The target was a peptidase from Promicromonospora.

Target sequence: MAAPEFVVQAGKVLNPWMLRVAGHVPPWVALHHVGRRSGKEYTTPLVAFAARPGEHVVAVLPLPWGSGTDWARNTMSSGTVRVTRGGHEFEVRDVRLVPAHEAVGWLAPVPAKLMSAVGVEECLVGTLHRA

Starting nanobody, numbered sequentially rather than by an antibody scheme: QVQLVESGGGLVQAGGSLRLSCGASGTTSNIYMMGWYRQASGKQRELVASILLDFFIYYADSVKGRFTISRDNAKNTVYLQMNSLKPEDTAVYYCKASARIDGRALKYWGQGTQVTVSS

Modelled complex:
Amino acid sequence: MAAPEFVVQAGKVLNPWMLRVAGHVPPWVALHHVGRRSGKEYTTPLVAFAARPGEHVVAVLPLPWGSGTDWARNTMSSGTVRVTRGGHEFEVRDVRLVPAHEAVGWLAPVPAKLMSAVGVEECLVGTLHRA
Amino acid sequence: QVQLVESGGGLVQAGGSLRLSCGASGTTSNIYMMGWYRQASGKQRELVASILLDFFIYYADSVKGRFTISRDNAKNTVYLQMNSLKPEDTAVYYCKASARIDGRALKYWGQGTQVTVSS
């Protein structure tokens, strides 16, 4: 069983010291989502940010391929998903689709610039809770 | 301006293969994402496969393991190799490109090419 091909190809381009440095800059999480038709469980590695637009901490999940990916549709269908980061489990609740220009205003400058550079138009957003 | 032209569609029996091509012309230097969508009769257009920044690839679960997207940057061409085709793959396939011009993300679509898979 091998990692997804695009992850392997990206790793080959970056030298080992770059990967060691990137591993200390955490935006990567494991998203645990359930197939909306099959009920089957999936785990997808992806980038997620935390933000506090009001009184609650939210998880912001950029959608660089848009809301039509299987993992995005599964997450919206269930409304709640589990996320693993650094060995700790969290639950993201009340997931909704949010325009990226709105979410950019909640984020630190580096995440905001990354989303803009890639042309992210939409994000999934939900309240973040420890599992 | 970016113009996209698809080719390679057609009629094929189940289990067969087709290779779609999409050539981009015009102001192509700022294209950061190319991909394939499909629309079956009476259904919404859906994302099939996309390549971001020349190496981050997404596949829909329904096509993973059967379809392969690739890009020839020298020719600004994206390909979709479709193997083990099934009748449910029957659709019009559209090429899409996303480009960043003057800080704006602009999207371009091809005219579509019909793929019909007979049982």

Every structure and binding outcome below was computed, and none was measured in an experiment.

## Round 1: F55Y and I57H

The CDR2 mutations F55Y and I57H gave a predicted loss against the starting design, which remained the parent. Binder F55 had rested against target A10, while binder I57 only grazed target W65. The variant could not be placed reliably, so its contacts were unknown. Both mutations added polarity beside nonpolar target side chains, which may have been unfavorable.

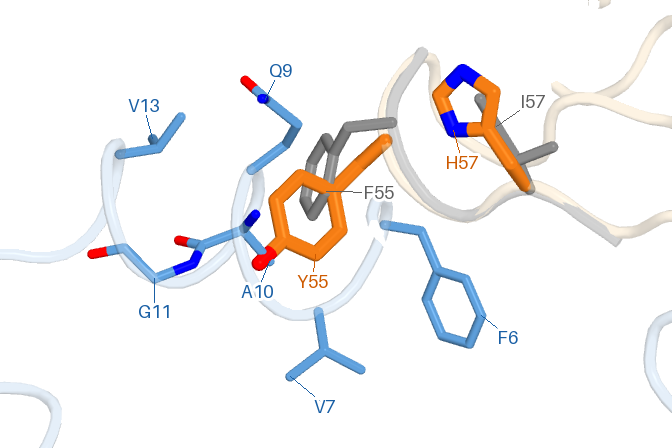
F55Y and I57H are overlaid on the parent's pose near target V7, A10 and V13, with old side chains in gray, new ones in orange and target residues in blue. Here and below, any dashes link polar atoms that lie close in one sampled model; the description keeps to bonds found in a majority of the models.

## Round 2: F56Y and Y58A

With F56Y and Y58A in CDR2, the nanobody underperformed in silico. Both original rings had packed against target W65, and binder Y58 also touched target T69 and hydrogen-bonded to the target backbone at D70. No dependable pose emerged. Alanine has neither ring nor hydroxyl, making it a plausible cause, although its effect could not be separated from that of F56Y.

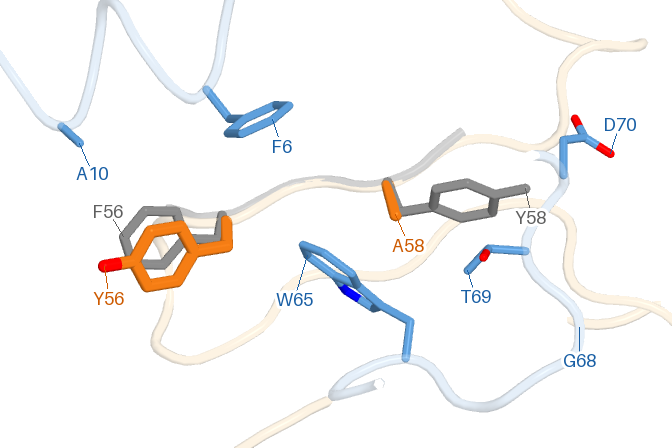
F56Y and Y58A are laid onto the parent's pose beside target W65, T69 and D70.

## Round 3: L52H and R100S

Combining L52H in CDR2 with R100S in CDR3 had a negative predicted effect. Binder L52 had nestled among target P64, W65 and V118, while binder R100 hydrogen-bonded to the backbone of the helical target residues S116 and A117. The variant's placement was uncertain. Histidine may have been too polar for the hydrophobic patch, or serine too short to reach the helix.

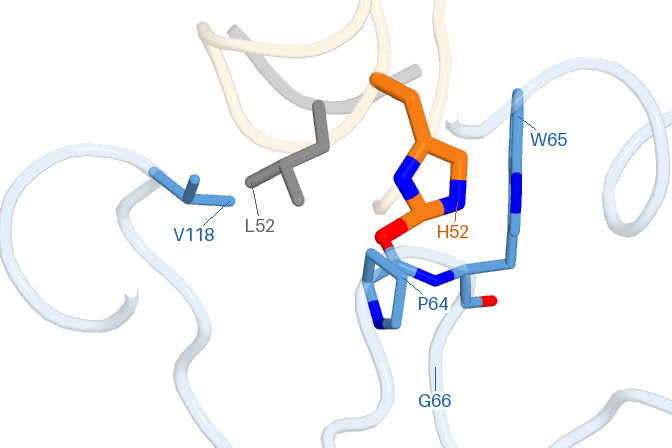
L52H is shown with target P64, W65 and V118.

## Round 4: F55W and R100L

The variant carrying F55W and R100L was predicted to bind more weakly than the parent. Tryptophan enlarged the ring that had met target A10, and leucine removed the guanidinium group suited to bonding with the target backbone at S116 and A117. Crowding and lost hydrogen bonds were both possible, but no trustworthy pose was available to distinguish them.

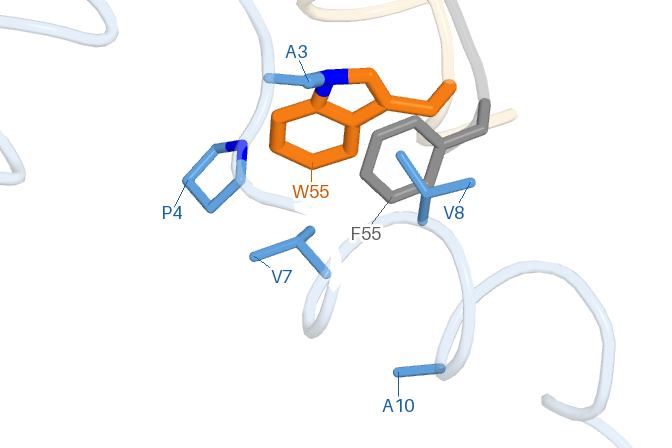
F55W appears alongside target P4, V7 and A10.

## Round 5: S50N and L52S

The modelled interface deteriorated when CDR2 received S50N and L52S. Both original residues had contacted target W65, with the leucine also reaching target P64 and V118. The variant found no well-defined orientation. Serine probably offered too little nonpolar surface at position 52, and the larger asparagine may have fitted poorly at position 50.

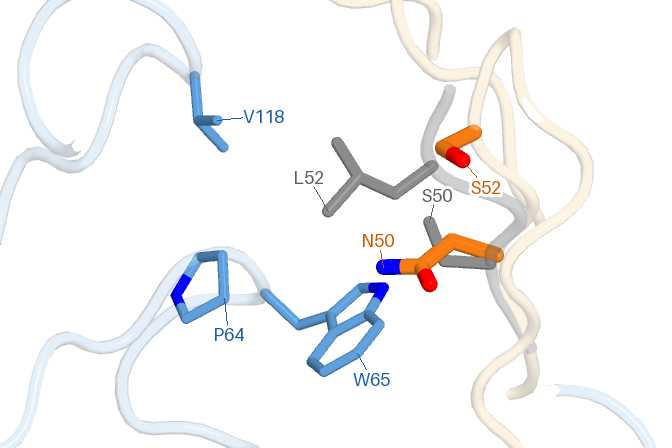
S50N and L52S are superimposed on the parent's pose near target P64, W65 and V118.

## Round 6: F56K and Y58I

F56K and Y58I together produced a predicted loss. They removed two aromatic neighbors of target W65, putting a charged chain at one position and a branched one with no hydroxyl at the other. Poorer packing and loss of the hydrogen bond to target D70 were reasonable inferences, though the new pose was too uncertain to confirm either.

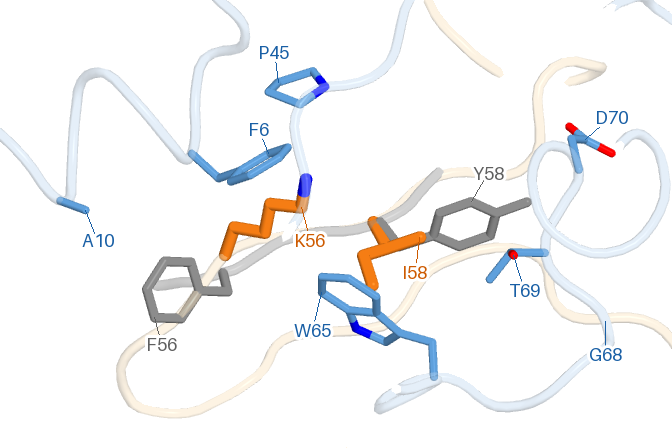
F56K and Y58I are placed on the parent's pose with target W65, T69 and D70.

## Round 7: F56R and R100D

The pair F56R and R100D underperformed in silico. Arginine brought a charge to where phenylalanine had lain against target W65. Aspartate reversed the charge at binder position 100 and could not donate side-chain hydrogen bonds to the carbonyls of target S116 and A117. Either change might have explained why no reliable complex was obtained.

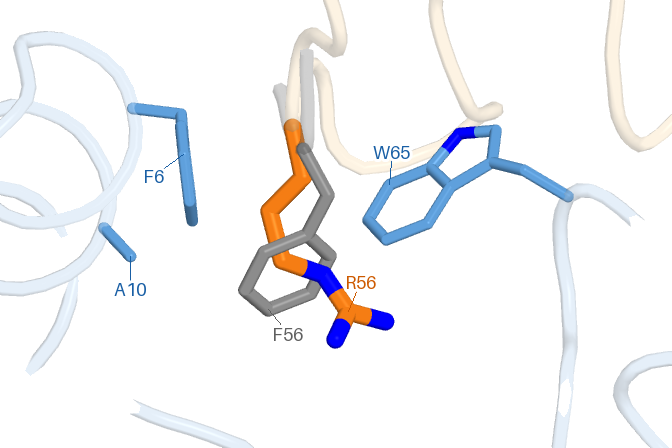
F56R is overlaid on the parent's pose near target F6, A10 and W65.

## Round 8: F56L and R100S

For F56L with R100S, the predicted effect was negative, and the starting design was still the parent. Leucine preserved hydrophobic character at the position facing target W65, yet the variant lacked a convincing pose. R100S had now appeared in two losing pairs, suggesting that the arginine's reach to the target helix mattered, without clearing F56L.

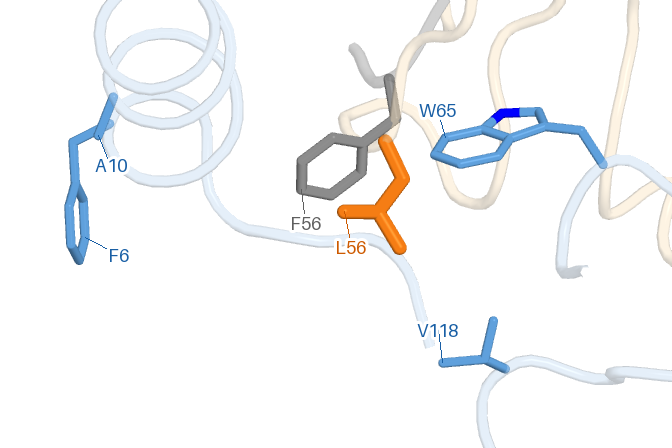
F56L is shown among target F6, A10, W65 and V118.

## Round 9: F56M and I57V

The CDR2 mutations F56M and I57V gave a predicted gain, and this variant became the parent. Where binder F56 had packed against target W65, M56 made a backbone hydrogen bond to it. Binder V57, like the isoleucine before it, only brushed that tryptophan.

The nanobody also shifted. Its Y58 gained a further hydrogen bond to target D70, its framework L47 met target T69, and its A105 met target E121. Packing was lost between binder Y32 and target V118, and between binder L52 and target W65. Because a backbone bond does not require methionine, the benefit may have come from this reseating, with neither mutation creditable alone.

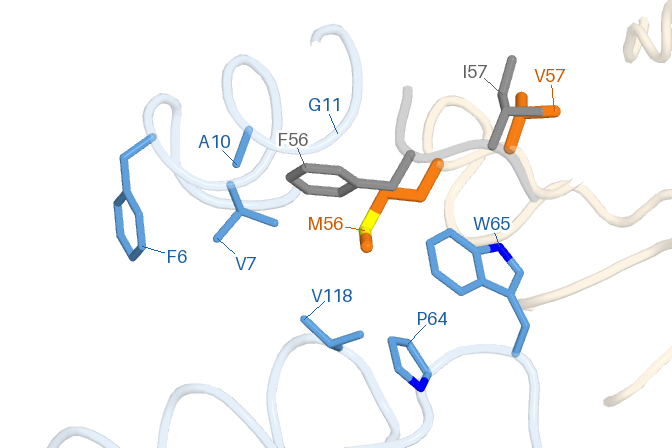
F56M and I57V appear with target V7, P64 and W65.

## Round 10: Y32N and A105V

With Y32N in CDR1 and A105V in CDR3, the design outperformed its parent in silico, and both mutations were carried forward. Binder residue 32 stayed peripheral, skimming target V118 instead of G119 and E121. Binder V105 packed against target E121, as alanine had. Valine may have filled that space better, but the contacts changed too little to explain the gain.

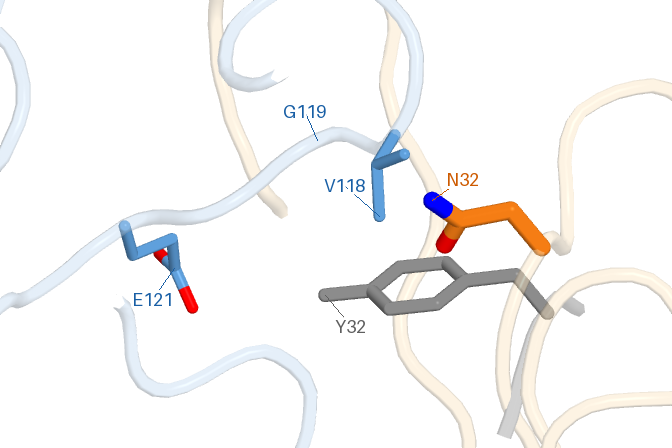
Y32N is shown near target V118, G119 and E121.

## Round 11: R100K and K107R

Exchanging basic residues in CDR3 through R100K and K107R led to a predicted loss. Binder K100 kept the hydrogen bond to the backbone of target S116 and the packing against target G119. Binder R107 likewise kept the salt bridge to target E121. These contacts did not account for the result, but conserving charge was evidently not enough.

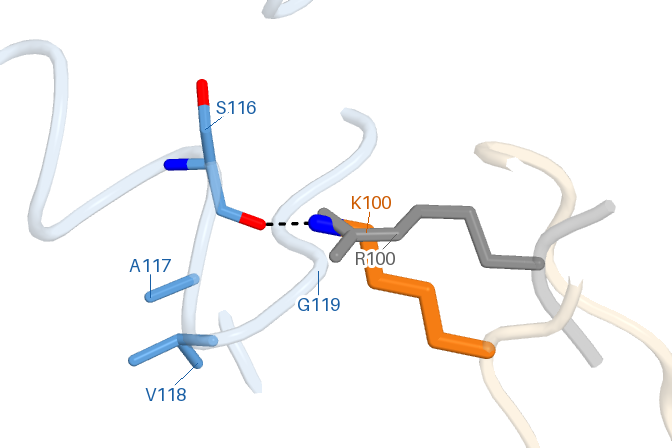
R100K is drawn beside target S116, A117, V118 and G119.

## Round 12: L52I and V105R

After L52I in CDR2 and V105R in CDR3, the modelled interface deteriorated. Locally, both residues added contacts. Binder I52 touched target W65 as well as P64, while binder R105 gained a salt bridge to target E121 and a hydrogen bond to the backbone of target G119.

However, the pose moved, separating binder M33 from target W65 and binder L47 from target G68 and T69. Those losses along the target loop may have outweighed the local additions.

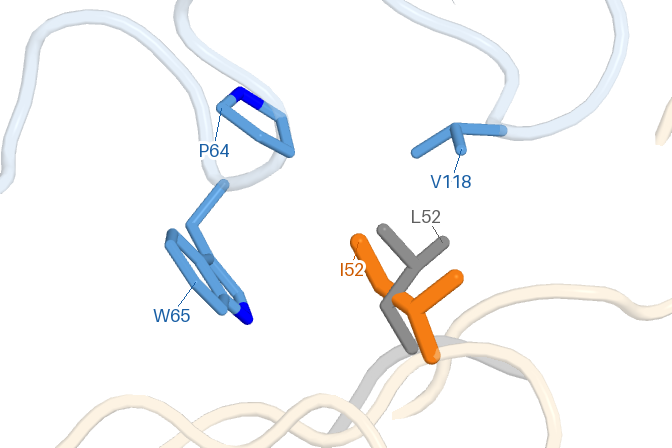
L52I appears next to target P64, W65 and V118.

## Round 13: Y58I and R100M

The nanobody bearing Y58I and R100M was predicted to bind far more weakly than the parent from round 10. Binder Y58 had packed against target W65 and T69 and bonded to both the backbone and side chain of target D70. Binder R100 had bonded to the backbone of target S116. Neither nonpolar replacement could readily supply those hydrogen bonds, which perhaps explained the lack of a credible pose.

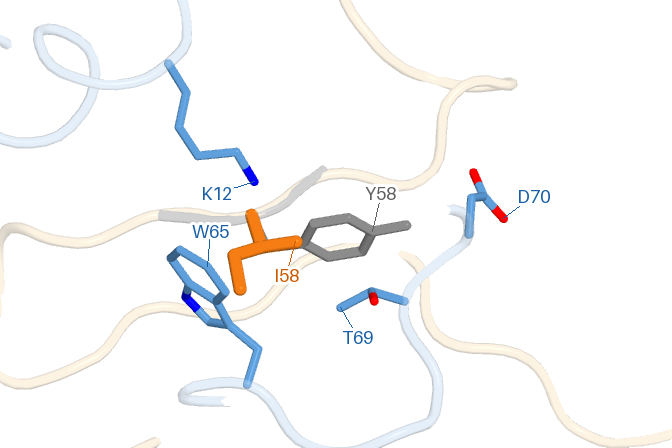
Y58I is laid onto the parent's pose near target W65, T69 and D70.

## Round 14: L53Y and R100E

A large predicted loss followed L53Y in CDR2 and R100E in CDR3. Binder L53 had made only glancing contact with target V118, and the variant could not be positioned with confidence. Glutamate at binder position 100 would probably have suited neither the target's S116 carbonyl nor its acidic E121, although the bulkier tyrosine could also have interfered.

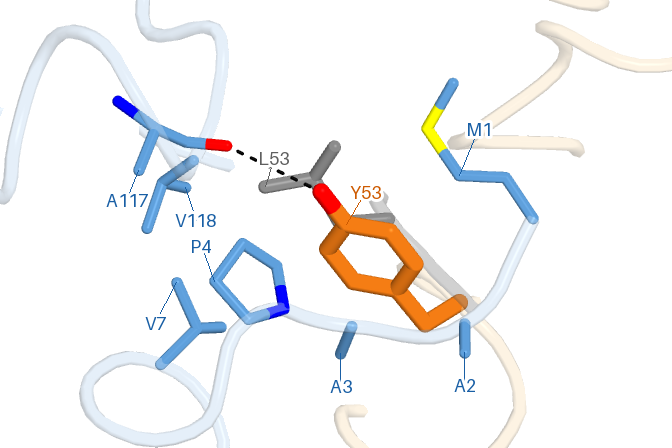
L53Y is shown with target P4, V7, A117 and V118.

## Round 15: Y58Q and V105D

Y58Q and V105D had a strongly negative predicted effect. Glutamine could still form hydrogen bonds but lacked the ring that had rested on target W65 and T69. Aspartate put a negative charge at a position that had touched target E121. Lost packing and charge repulsion were both plausible, though the model offered no firm pose to inspect.

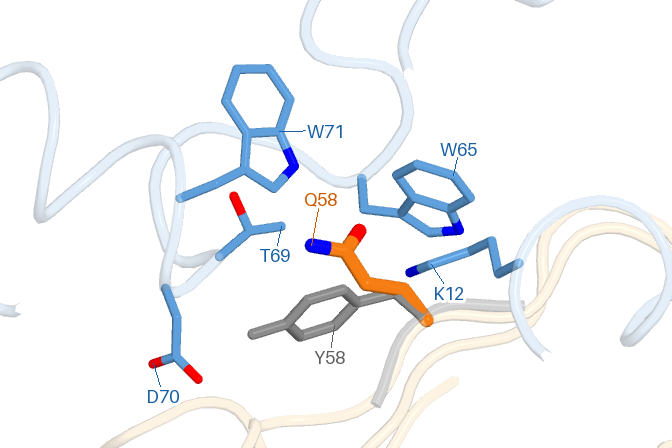
Y58Q is superimposed on the parent's pose beside target W65, T69 and D70.

## Round 16: S98R and V105H

The modelled interface improved with S98R and V105H in CDR3, and both were kept. Binder S98 had made no consistent contact, whereas R98 hydrogen-bonded to the backbone of target V118 and G119 and formed a salt bridge with target E121. Binder H105 retained valine's packing against target E121 and extended it to G119. As the pose shifted, binder R100 lost its packing against target G119. The new arginine's length and charge appeared well matched to this patch, but its contribution was not isolated from the histidine's.

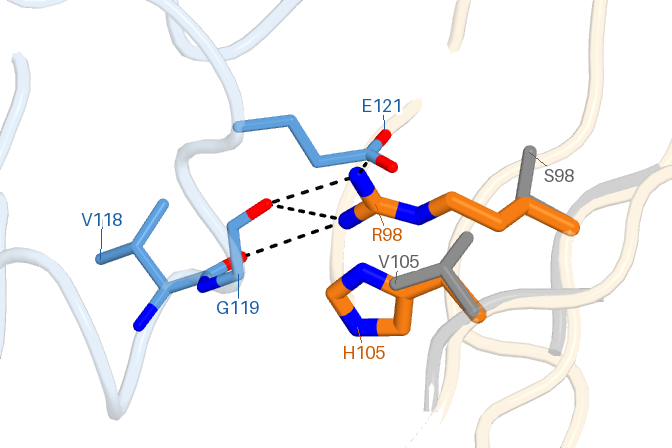
S98R and V105H are shown near target V118, G119 and E121, with the old binder laid onto the new pose.

## The resulting design and its lessons

The round 16 variant was the best overall and far outperformed the starting nanobody in silico. It carried Y32N, F56M, I57V, S98R and A105H, the last by way of valine, and its interface was predicted with confidence.

Final sequence: QVQLVESGGGLVQAGGSLRLSCGASGTTSNINMMGWYRQASGKQRELVASILLDFMVYYADSVKGRFTISRDNAKNTVYLQMNSLKPEDTAVYYCKARARIDGRHLKYWGQGTQVTVSS

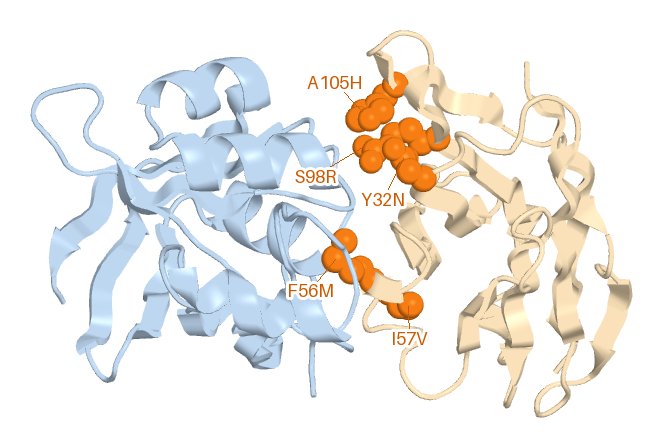
The whole final complex is shown with the target in pale blue, the binder in pale orange and the side chains that differ from the start as orange spheres.

The predictions favored a binder that engaged two target patches. The first, from P64 to D70, took mostly hydrophobic side chains. Binder M33, M56 and Y58 gathered around target W65, with M56 also reaching target V7. Binder L52 covered target P64, and binder L47 lay against target G68 and T69. Tyrosine appeared to suit position 58 because it combined ring packing with hydrogen bonds to target D70, and every pair that replaced it underperformed.

The second patch, target V118, G119 and E121, offered backbone carbonyls and a negative charge. Here the predictions favored long, basic hydrogen-bond donors, R98 and K107 in the binder, with valine or histidine providing packing at position 105. They also favored keeping binder R100, though less conclusively: every variant that replaced it lost ground, but each carried a second mutation, and R100 was not among the final model's main contacts.

The changes to avoid, as far as paired mutations could show, were polar residues at binder position 52, positive charges at 56, removal of the tyrosine at 58, and acidic residues at 100 or 105. Even an added salt bridge to target E121 accompanied a predicted loss when packing on the W65 loop was disturbed, so the predictions favored side chains that let the binder hold both patches at once.